# Reshaping a nanobody against a PhnB protein

The surface this nanobody covers is a run of loops and short helices lying beside a few beta strands, with methionines, prolines and aromatic rings mixed among polar groups. It belongs to a PhnB protein from Flavobacteriaceae. Both the structures and the effects on binding described here come from computation, with nothing measured in the lab.

Target sequence: MKLTPYLAFDGNCQEAMEYYKELLNGTLDVKKFADAPETMETPDFMMQKVMHAQLQFGDQKIYACDTMQPNLVRGNDLHLSLNILDAEEAAAVFNGLAEGGEINMPFKDVFWGGKFGMVKDRFGTQWMISTEEMGAST

Starting nanobody: QVQLQESGGGLVQAGGSLRLSCAASGNSDSPIRWGWYRQAPGKEREFVAGIYMLFGYYADSVKGRFTISRDNAKNTVYLQMNSLKPEDTAVYYCAAIFSDDFKDYWGQGTQVTVSS

Structure prediction before any mutation:
């Protein structure tokens, strides 16, 4: 059994995923509807949308697409949590995600150990960045 | 070796209904995209309906009469065809794309004949 996040975007999927690729030093594959075989006609309104994107980093994956729904709604309750042991790398990722975004908790030392921060990036994705797993023994 | 198999075609009077099915085998994952296409004698194959995840979309000629749906547990796509017209007479093909290889797979087709 494997859980993989699947993110939906409102037309800017490729831009968001390229941004995450650079920050996470990952490998990105993007398939647009226009990239489908010519034998499968694609309606015009779909041509520029991302049908499926896959970002690989470490042993992890994030999937993404552009929504077909005209009214994408994001909540404030779901977060992607990254544990990054190297504090300089963690700070660089946090600061990169914070560019044009909203810092909910600054990335700093916390009472349970290491550093932690919370940020909503400029694409609306919510992140937690920590240098230690919460509840882990030292 | 992915295989697609259509079923549910036949002869029906104008105004009637048919439900086509297409089952995929040979891939552990469900298709990310399904489509229904049709080809009448002497004409080019044309798009009828598609479904991407749960979002269905249709050719103008079938909007409001045809409904596409899918059952991921059965790895199957359906086309409910209502208010059939003689112009709907064709061989109907299903097609699918999987996220792992992004190739189009096609069934052999099923004949739909609508008599007036």

Residues are numbered sequentially along each chain, without an antibody numbering scheme. Every swap is in the nanobody, and each mutant is built from and compared with the working design, the best one so far.

## The aromatic rings of CDR2

The first mutant changes tyrosine 52 to phenylalanine and, in CDR3, serine 99 to alanine. The tyrosine rests against the target's Phe33, Met51 and Met68 and hydrogen-bonds to the Met51 backbone, while the serine touches the target's His52. Predicted binding is essentially unchanged, so the starting design stays. The new ring keeps all three neighbors and adds the target's Cys65, and the alanine makes no stable contact. Neither hydroxyl appears essential.

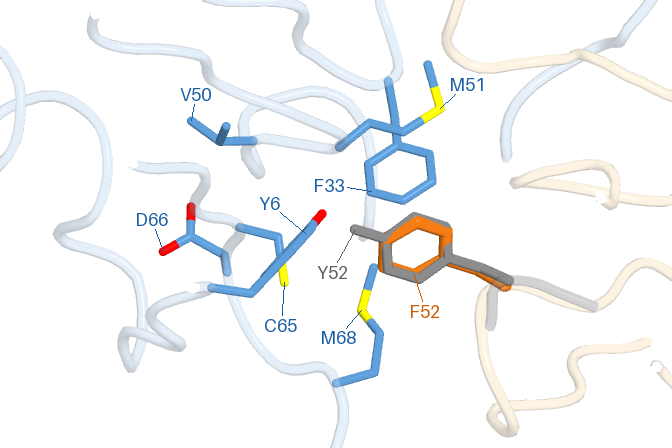
Tyrosine 52 to phenylalanine near the target's Phe33, Met51 and Met68, with the old side chain gray, the new one orange and target residues blue. Throughout, dashed lines are the polar contacts of just the one model drawn; the description keeps to bonds found in a majority of the models.

Phenylalanine 55, which lies against the target's Phe45 and Met68, goes to methionine. The result is a large predicted loss, with no reliable placement for the nanobody. Methionine is also hydrophobic, so the missing ingredient may be a flat, rigid ring.

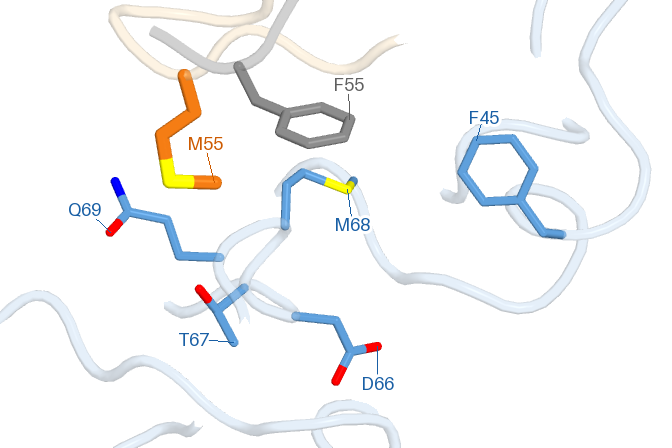
Phenylalanine 55 to methionine, beside the target's Phe45 and Met68.

Next comes tyrosine 57 to lysine, where the ring covers the target's Pro43 and Met46. This brings a predicted loss and an uncertain binding arrangement. A flexible, charged chain is probably a poor cover for those two nonpolar residues.

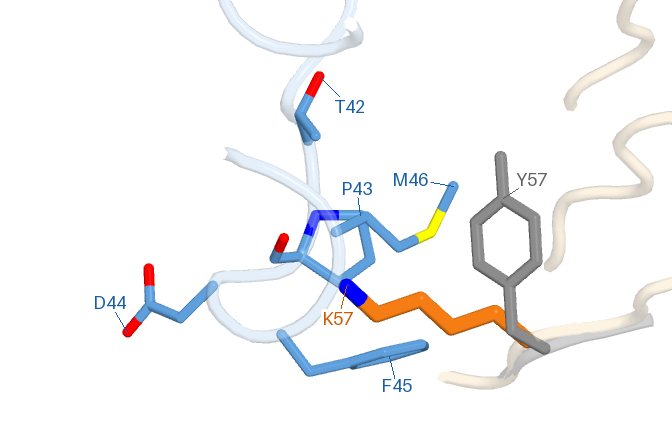
Tyrosine 57 to lysine, laid onto the earlier design's pose near the target's Pro43 and Met46.

## Around the target's Met40 and His52

One mutant combines isoleucine 32 to tyrosine, phenylalanine 102 to glutamine and aspartate 104 to glutamate. On the target, the isoleucine touches His52 and the phenylalanine meets Lys31, Met51 and His52, while the aspartate sits against Pro37 and Met40 and hydrogen-bonds to Thr39. Together the swaps cause a large predicted loss. No dependable complex emerges, and the blame cannot be divided among them.

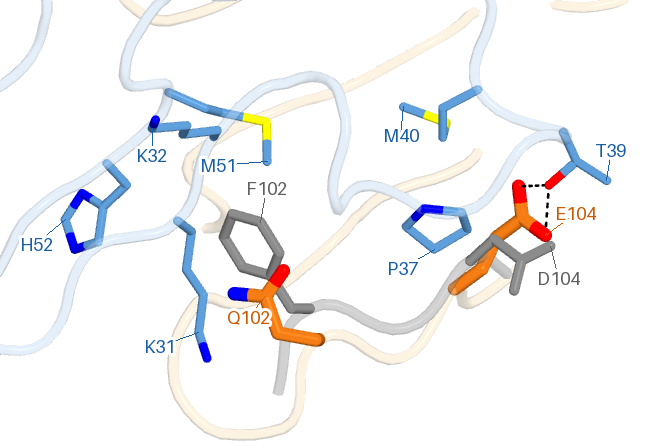
Phenylalanine 102 to glutamine and aspartate 104 to glutamate, with the target's Lys31, Pro37, Thr39, Met40, Met51 and His52.

Alanine 95 to arginine replaces a methyl group in CDR3 that touches the target's Met40. The predicted loss is large, and the nanobody finds no convincing position. There is probably little room for a long, charged side chain beside that methionine.

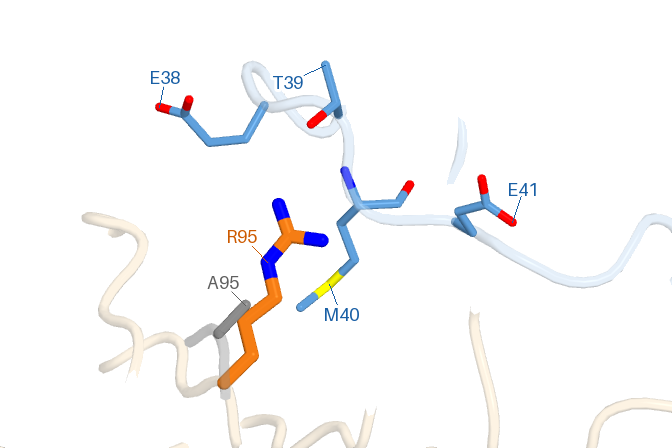
Alanine 95 to arginine, next to the target's Thr39, Met40 and Glu41.

Aspartate 104 to glycine removes the side chain that meets the target's Pro37, Thr39 and Met40. A predicted loss follows, leaving the docking in doubt. Glycine has no side chain to bond with the threonine, and it may also loosen the base of CDR3.

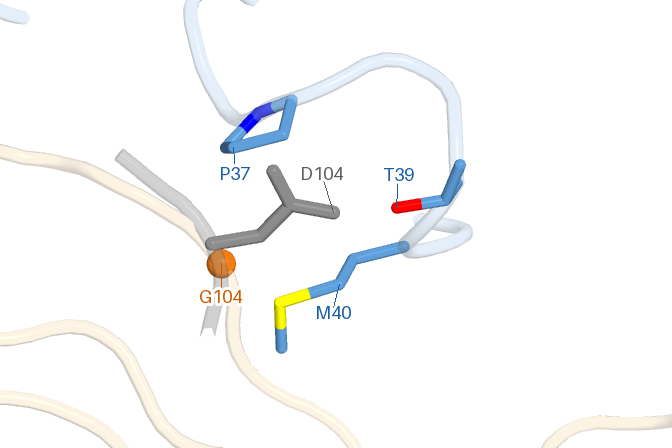
Aspartate 104 to glycine, facing the target's Pro37, Thr39 and Met40.

In CDR1, isoleucine 32 goes to serine, altering the contact with the target's His52. This single swap produces a large predicted loss and no trustworthy bound structure. The isoleucine's nonpolar bulk may matter both for touching the target and for shaping its own loop.

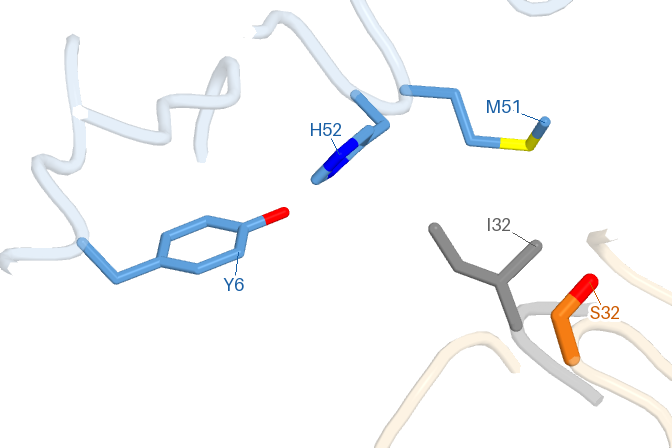
Isoleucine 32 to serine, near the target's Tyr6, Met51 and His52.

## Along the target's Met51 and Glu41

The next mutant carries methionine 53 to glutamine, phenylalanine 55 to tyrosine and isoleucine 97 to leucine. The old residues touch, respectively, the target's Tyr6, its Phe45 and Met68, and its Met40. The trio yields a predicted gain and becomes the working design.

The nanobody's Gln53 only grazes the target's Cys65, its Tyr55 adds the target's Met46, and its Leu97 now meets the target's Pro37 and Met51. Elsewhere, its Ile32 reaches the target's Met51 and its framework Tyr37 bonds to the target's Glu41 backbone, though its Ala95 leaves the target's Met40. The interface may be seated better overall, but no one swap can claim the credit.

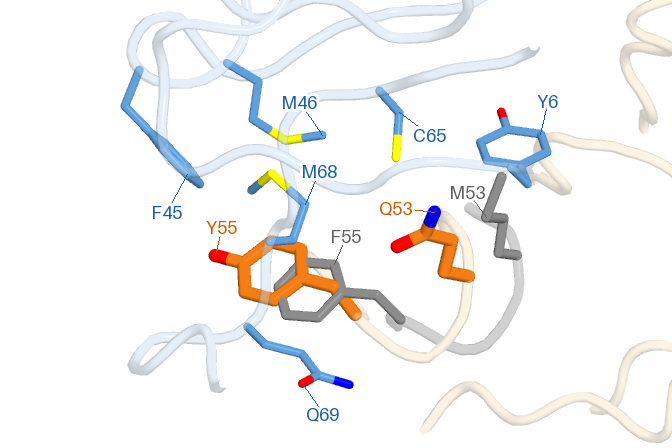
Phenylalanine 55 to tyrosine and methionine 53 to glutamine, with the target's Tyr6, Phe45, Met46, Cys65 and Met68.

Arginine 33 to lysine shortens a CDR1 residue that lies against the target's Phe33, Met40 and Met51 and hydrogen-bonds to its Thr42 and Glu41 backbone. Here the model gives a predicted gain, and the lysine is carried forward. It keeps both bonds while giving up the packing. The nanobody's Tyr37 now presses on the target's Glu41, its Tyr57 bonds to that residue's backbone, and its Ala95 regains the target's Met40. A slimmer side chain may let the target's loop settle closer.

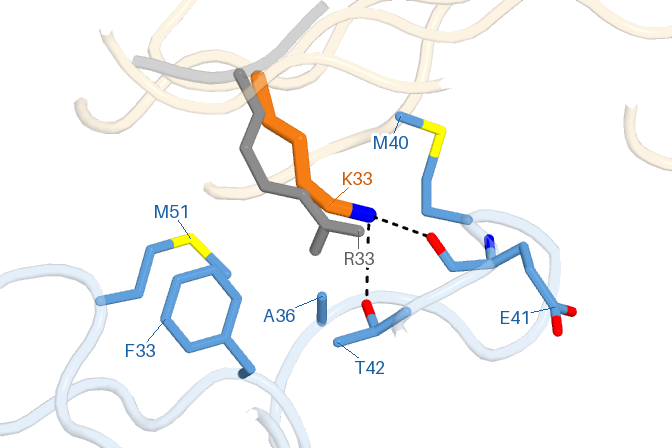
Arginine 33 to lysine, among the target's Phe33, Met40, Glu41, Thr42 and Met51.

Tyrosine 55 to leucine is paired with tyrosine 57 to histidine. The first ring covers the target's Phe45, Met46 and Met68, and the second touches its Pro43 and bonds to its Glu41 backbone. The pair suffers a large predicted loss. Histidine preserves the old contacts, but leucine no longer reaches the target's Phe45, and the nanobody's framework loses some packing too. As with methionine earlier, the absence of a ring at 55 is a likely cause, though the histidine may contribute.

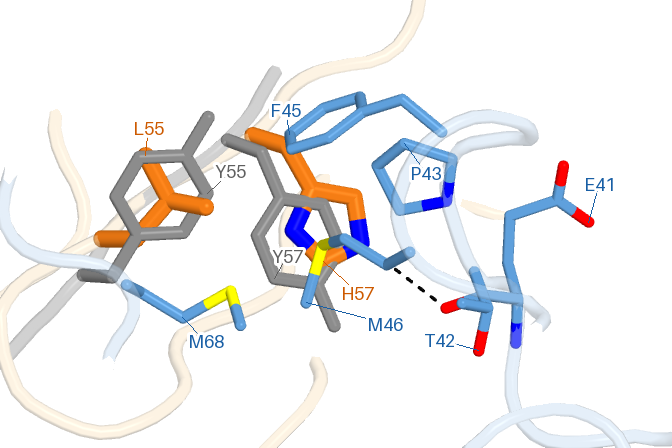
Tyrosine 55 to leucine and tyrosine 57 to histidine, with the target's Glu41, Pro43, Phe45, Met46 and Met68.

Glycine 35 to histidine adds a side chain where the nanobody only brushes the target's Met40. It comes out as a predicted loss. The histidine does pack against that methionine, but the nanobody's Lys33 trades its bonds to the target's Glu41 and Thr42 for one to the Met40 backbone, and the nanobody's Tyr37 loses its Glu41 bond. The added bulk seems to nudge the target's loop out of place.

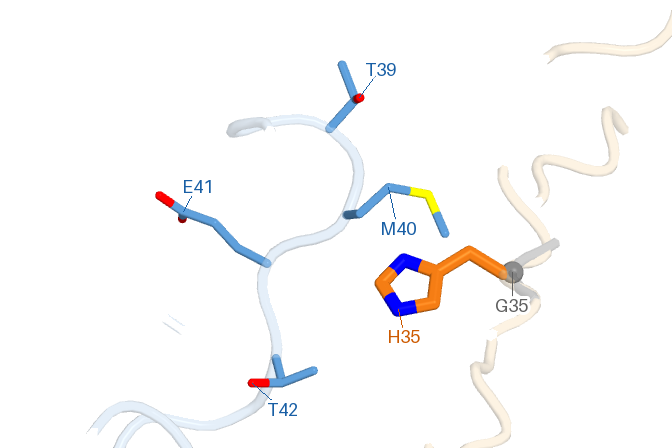
Glycine 35 to histidine, beside the target's Met40, Glu41 and Thr42.

## CDR3 beside the target's Lys31

Tyrosine 55 to phenylalanine now comes with phenylalanine 102 to methionine. The tyrosine covers the target's Phe45, Met46 and Met68, while the CDR3 ring lies on the target's Lys31, Asp35, Ala36 and Met51. A predicted gain makes this the working design. Both new residues keep the same partners, and the nanobody's Lys33 picks up the target's Phe33 as its Trp106 leaves the target's Thr39. These small shifts do not clearly explain the result.

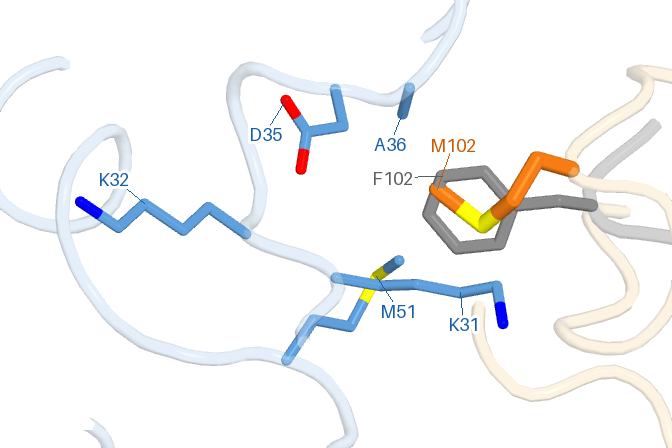
Phenylalanine 102 to methionine, against the target's Lys31, Asp35, Ala36 and Met51.

Changing methionine 102 to phenylalanine alone, against those same four target residues, separates the two swaps. The reversal is a predicted loss. The ring has the same neighbors, while the nanobody's Lys33 shifts from the target's Phe33 to its Met40. Methionine therefore helps in this background, perhaps because a flexible chain follows the uneven surface more easily.

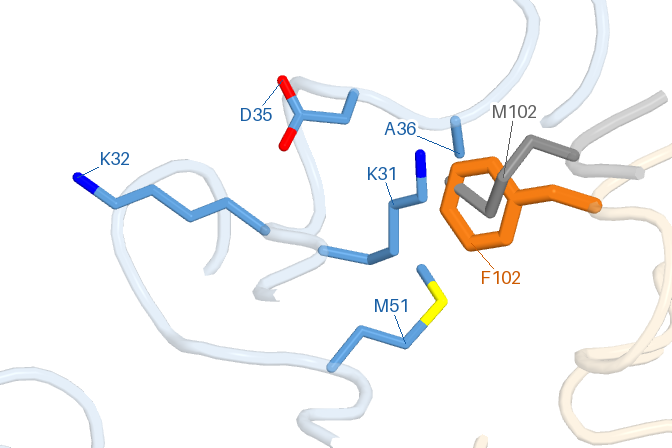
Methionine 102 to phenylalanine, with the target's Lys31, Asp35, Ala36 and Met51.

## Across the three CDR loops

Isoleucine 32 to alanine, glutamine 53 to histidine and tyrosine 57 to leucine arrive together. On the target, the isoleucine touches Met51 and His52, the glutamine skims Tyr6 and Cys65, and the tyrosine engages Pro43 and the Glu41 backbone. The outcome is a large predicted loss, without a credible bound arrangement. It fits the earlier results of shrinking position 32 and removing the ring at 57, although no swap is isolated.

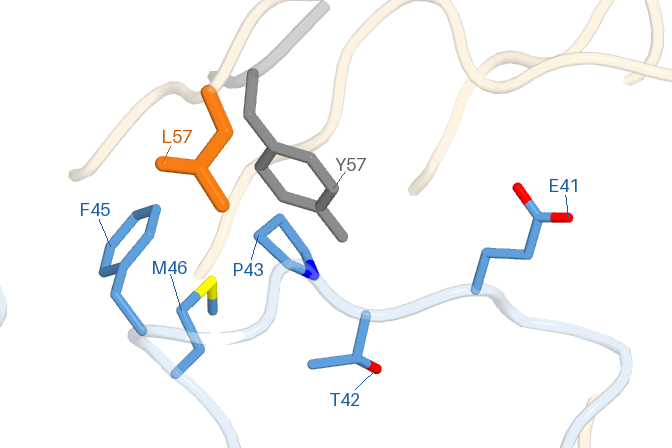
Tyrosine 57 to leucine, near the target's Glu41, Pro43 and Met46.

Another mutant takes tyrosine 52 to leucine, tyrosine 57 to tryptophan and aspartate 104 to leucine. These residues hold, in turn, the target's Phe33, Met51 and Met68, its Glu41 and Pro43, and its Pro37, Thr39 and Met40. The predicted loss is again large, and the model cannot place the nanobody with confidence. All three old side chains sit at hydrogen-bonding positions and all change shape, so any of them could be responsible.

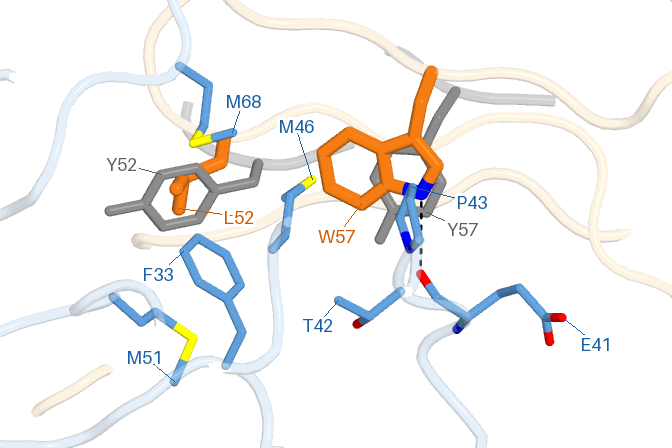
Tyrosine 52 to leucine and tyrosine 57 to tryptophan, with the target's Phe33, Glu41, Pro43, Met51 and Met68.

Lysine 33 to leucine is combined with methionine 102 to phenylalanine. The lysine touches the target's Phe33 and bonds to its Glu41 and Thr42, and the methionine lies on the target's Lys31, Asp35, Ala36 and Met51. Predicted binding holds about level, and the working design stays. The ring keeps those four partners, while the leucine packs against the target's Met40 and makes neither bond. Since phenylalanine alone was a loss, leucine seems to compensate, suggesting that nonpolar packing can replace the lysine's bonds.

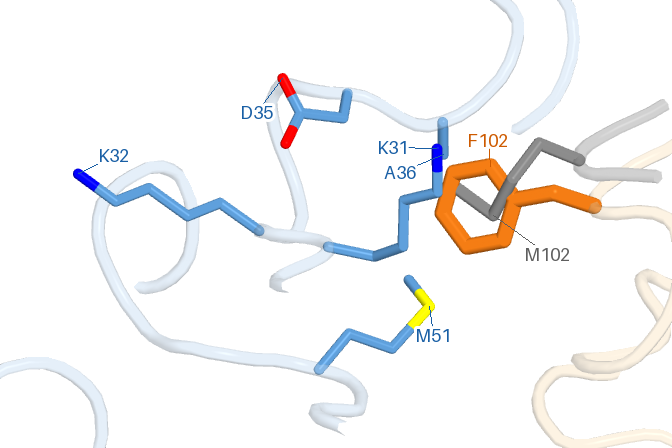
Methionine 102 to phenylalanine in the double mutant, beside the target's Lys31, Asp35, Ala36 and Met51.

Tyrosine 52 to valine accompanies serine 99 to alanine. The tyrosine spans the target's Phe33, Met51 and Met68 and bonds to the Met51 backbone, while the serine only skirts the target's Lys31 and His52. This pair registers a predicted loss. Valine reaches just the target's Phe33, and new contacts from the nanobody's Ala99 to the target's His52, and from its Gln53 to the target's Asp66 and Thr67, do not make up for it. The same alanine was tolerated alongside phenylalanine in the starting design, so the missing ring is the likelier cause.

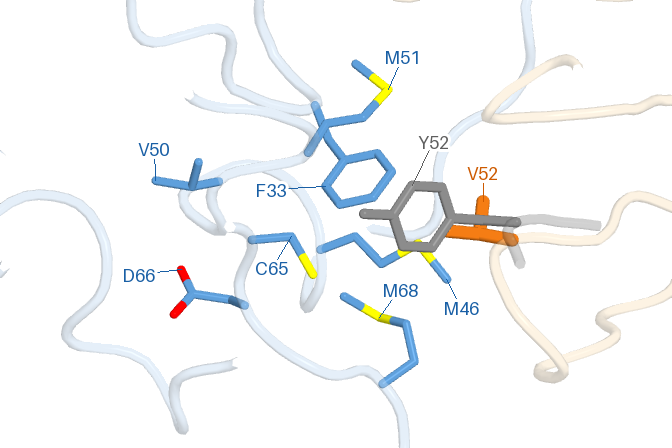
Tyrosine 52 to valine, among the target's Phe33, Met51 and Met68.

## The interface as a whole

The best design is the mutant that introduced methionine 102. It differs from the start by arginine 33 to lysine, methionine 53 to glutamine, isoleucine 97 to leucine and phenylalanine 102 to methionine, with position 55 back at phenylalanine. It shows a large predicted gain over the start, and confidence in its modelled interface is moderate.

Final nanobody: QVQLQESGGGLVQAGGSLRLSCAASGNSDSPIKWGWYRQAPGKEREFVAGIYQLFGYYADSVKGRFTISRDNAKNTVYLQMNSLKPEDTAVYYCAALFSDDMKDYWGQGTQVTVSS

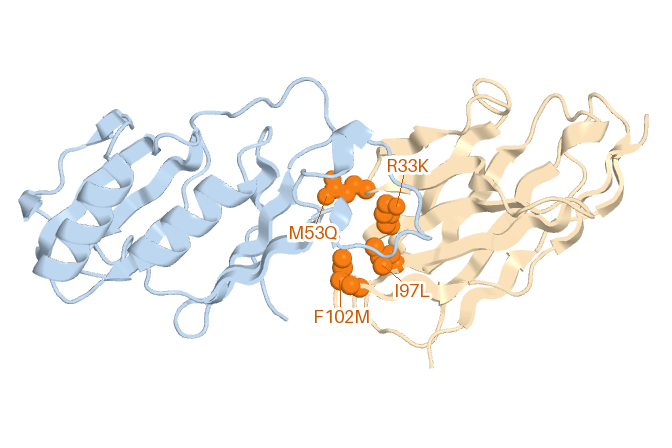
The whole final complex, with the target pale blue, the nanobody pale orange and the side chains that differ from the start as orange spheres.

The predictions favor aromatic rings in CDR2: tyrosine or phenylalanine at 52 against the target's Phe33, Met51 and Met68, either ring at 55 against its Phe45, Met46 and Met68, and tyrosine at 57 along its Pro43 and Glu41 backbone. Around the target's Met51, they favor the nanobody's Ile32 and flexible Met102, with Leu97 supported only as part of a group.

Along the target's loop from Pro37 to Thr42, the preferred nanobody residues are aspartate at 104 and lysine over arginine at 33, where leucine also looks workable. The predictions argue against replacing the CDR2 rings with non-aromatic chains, shrinking positions 32 or 104, and crowding the target's Met40 with bulky side chains at 35 or 95.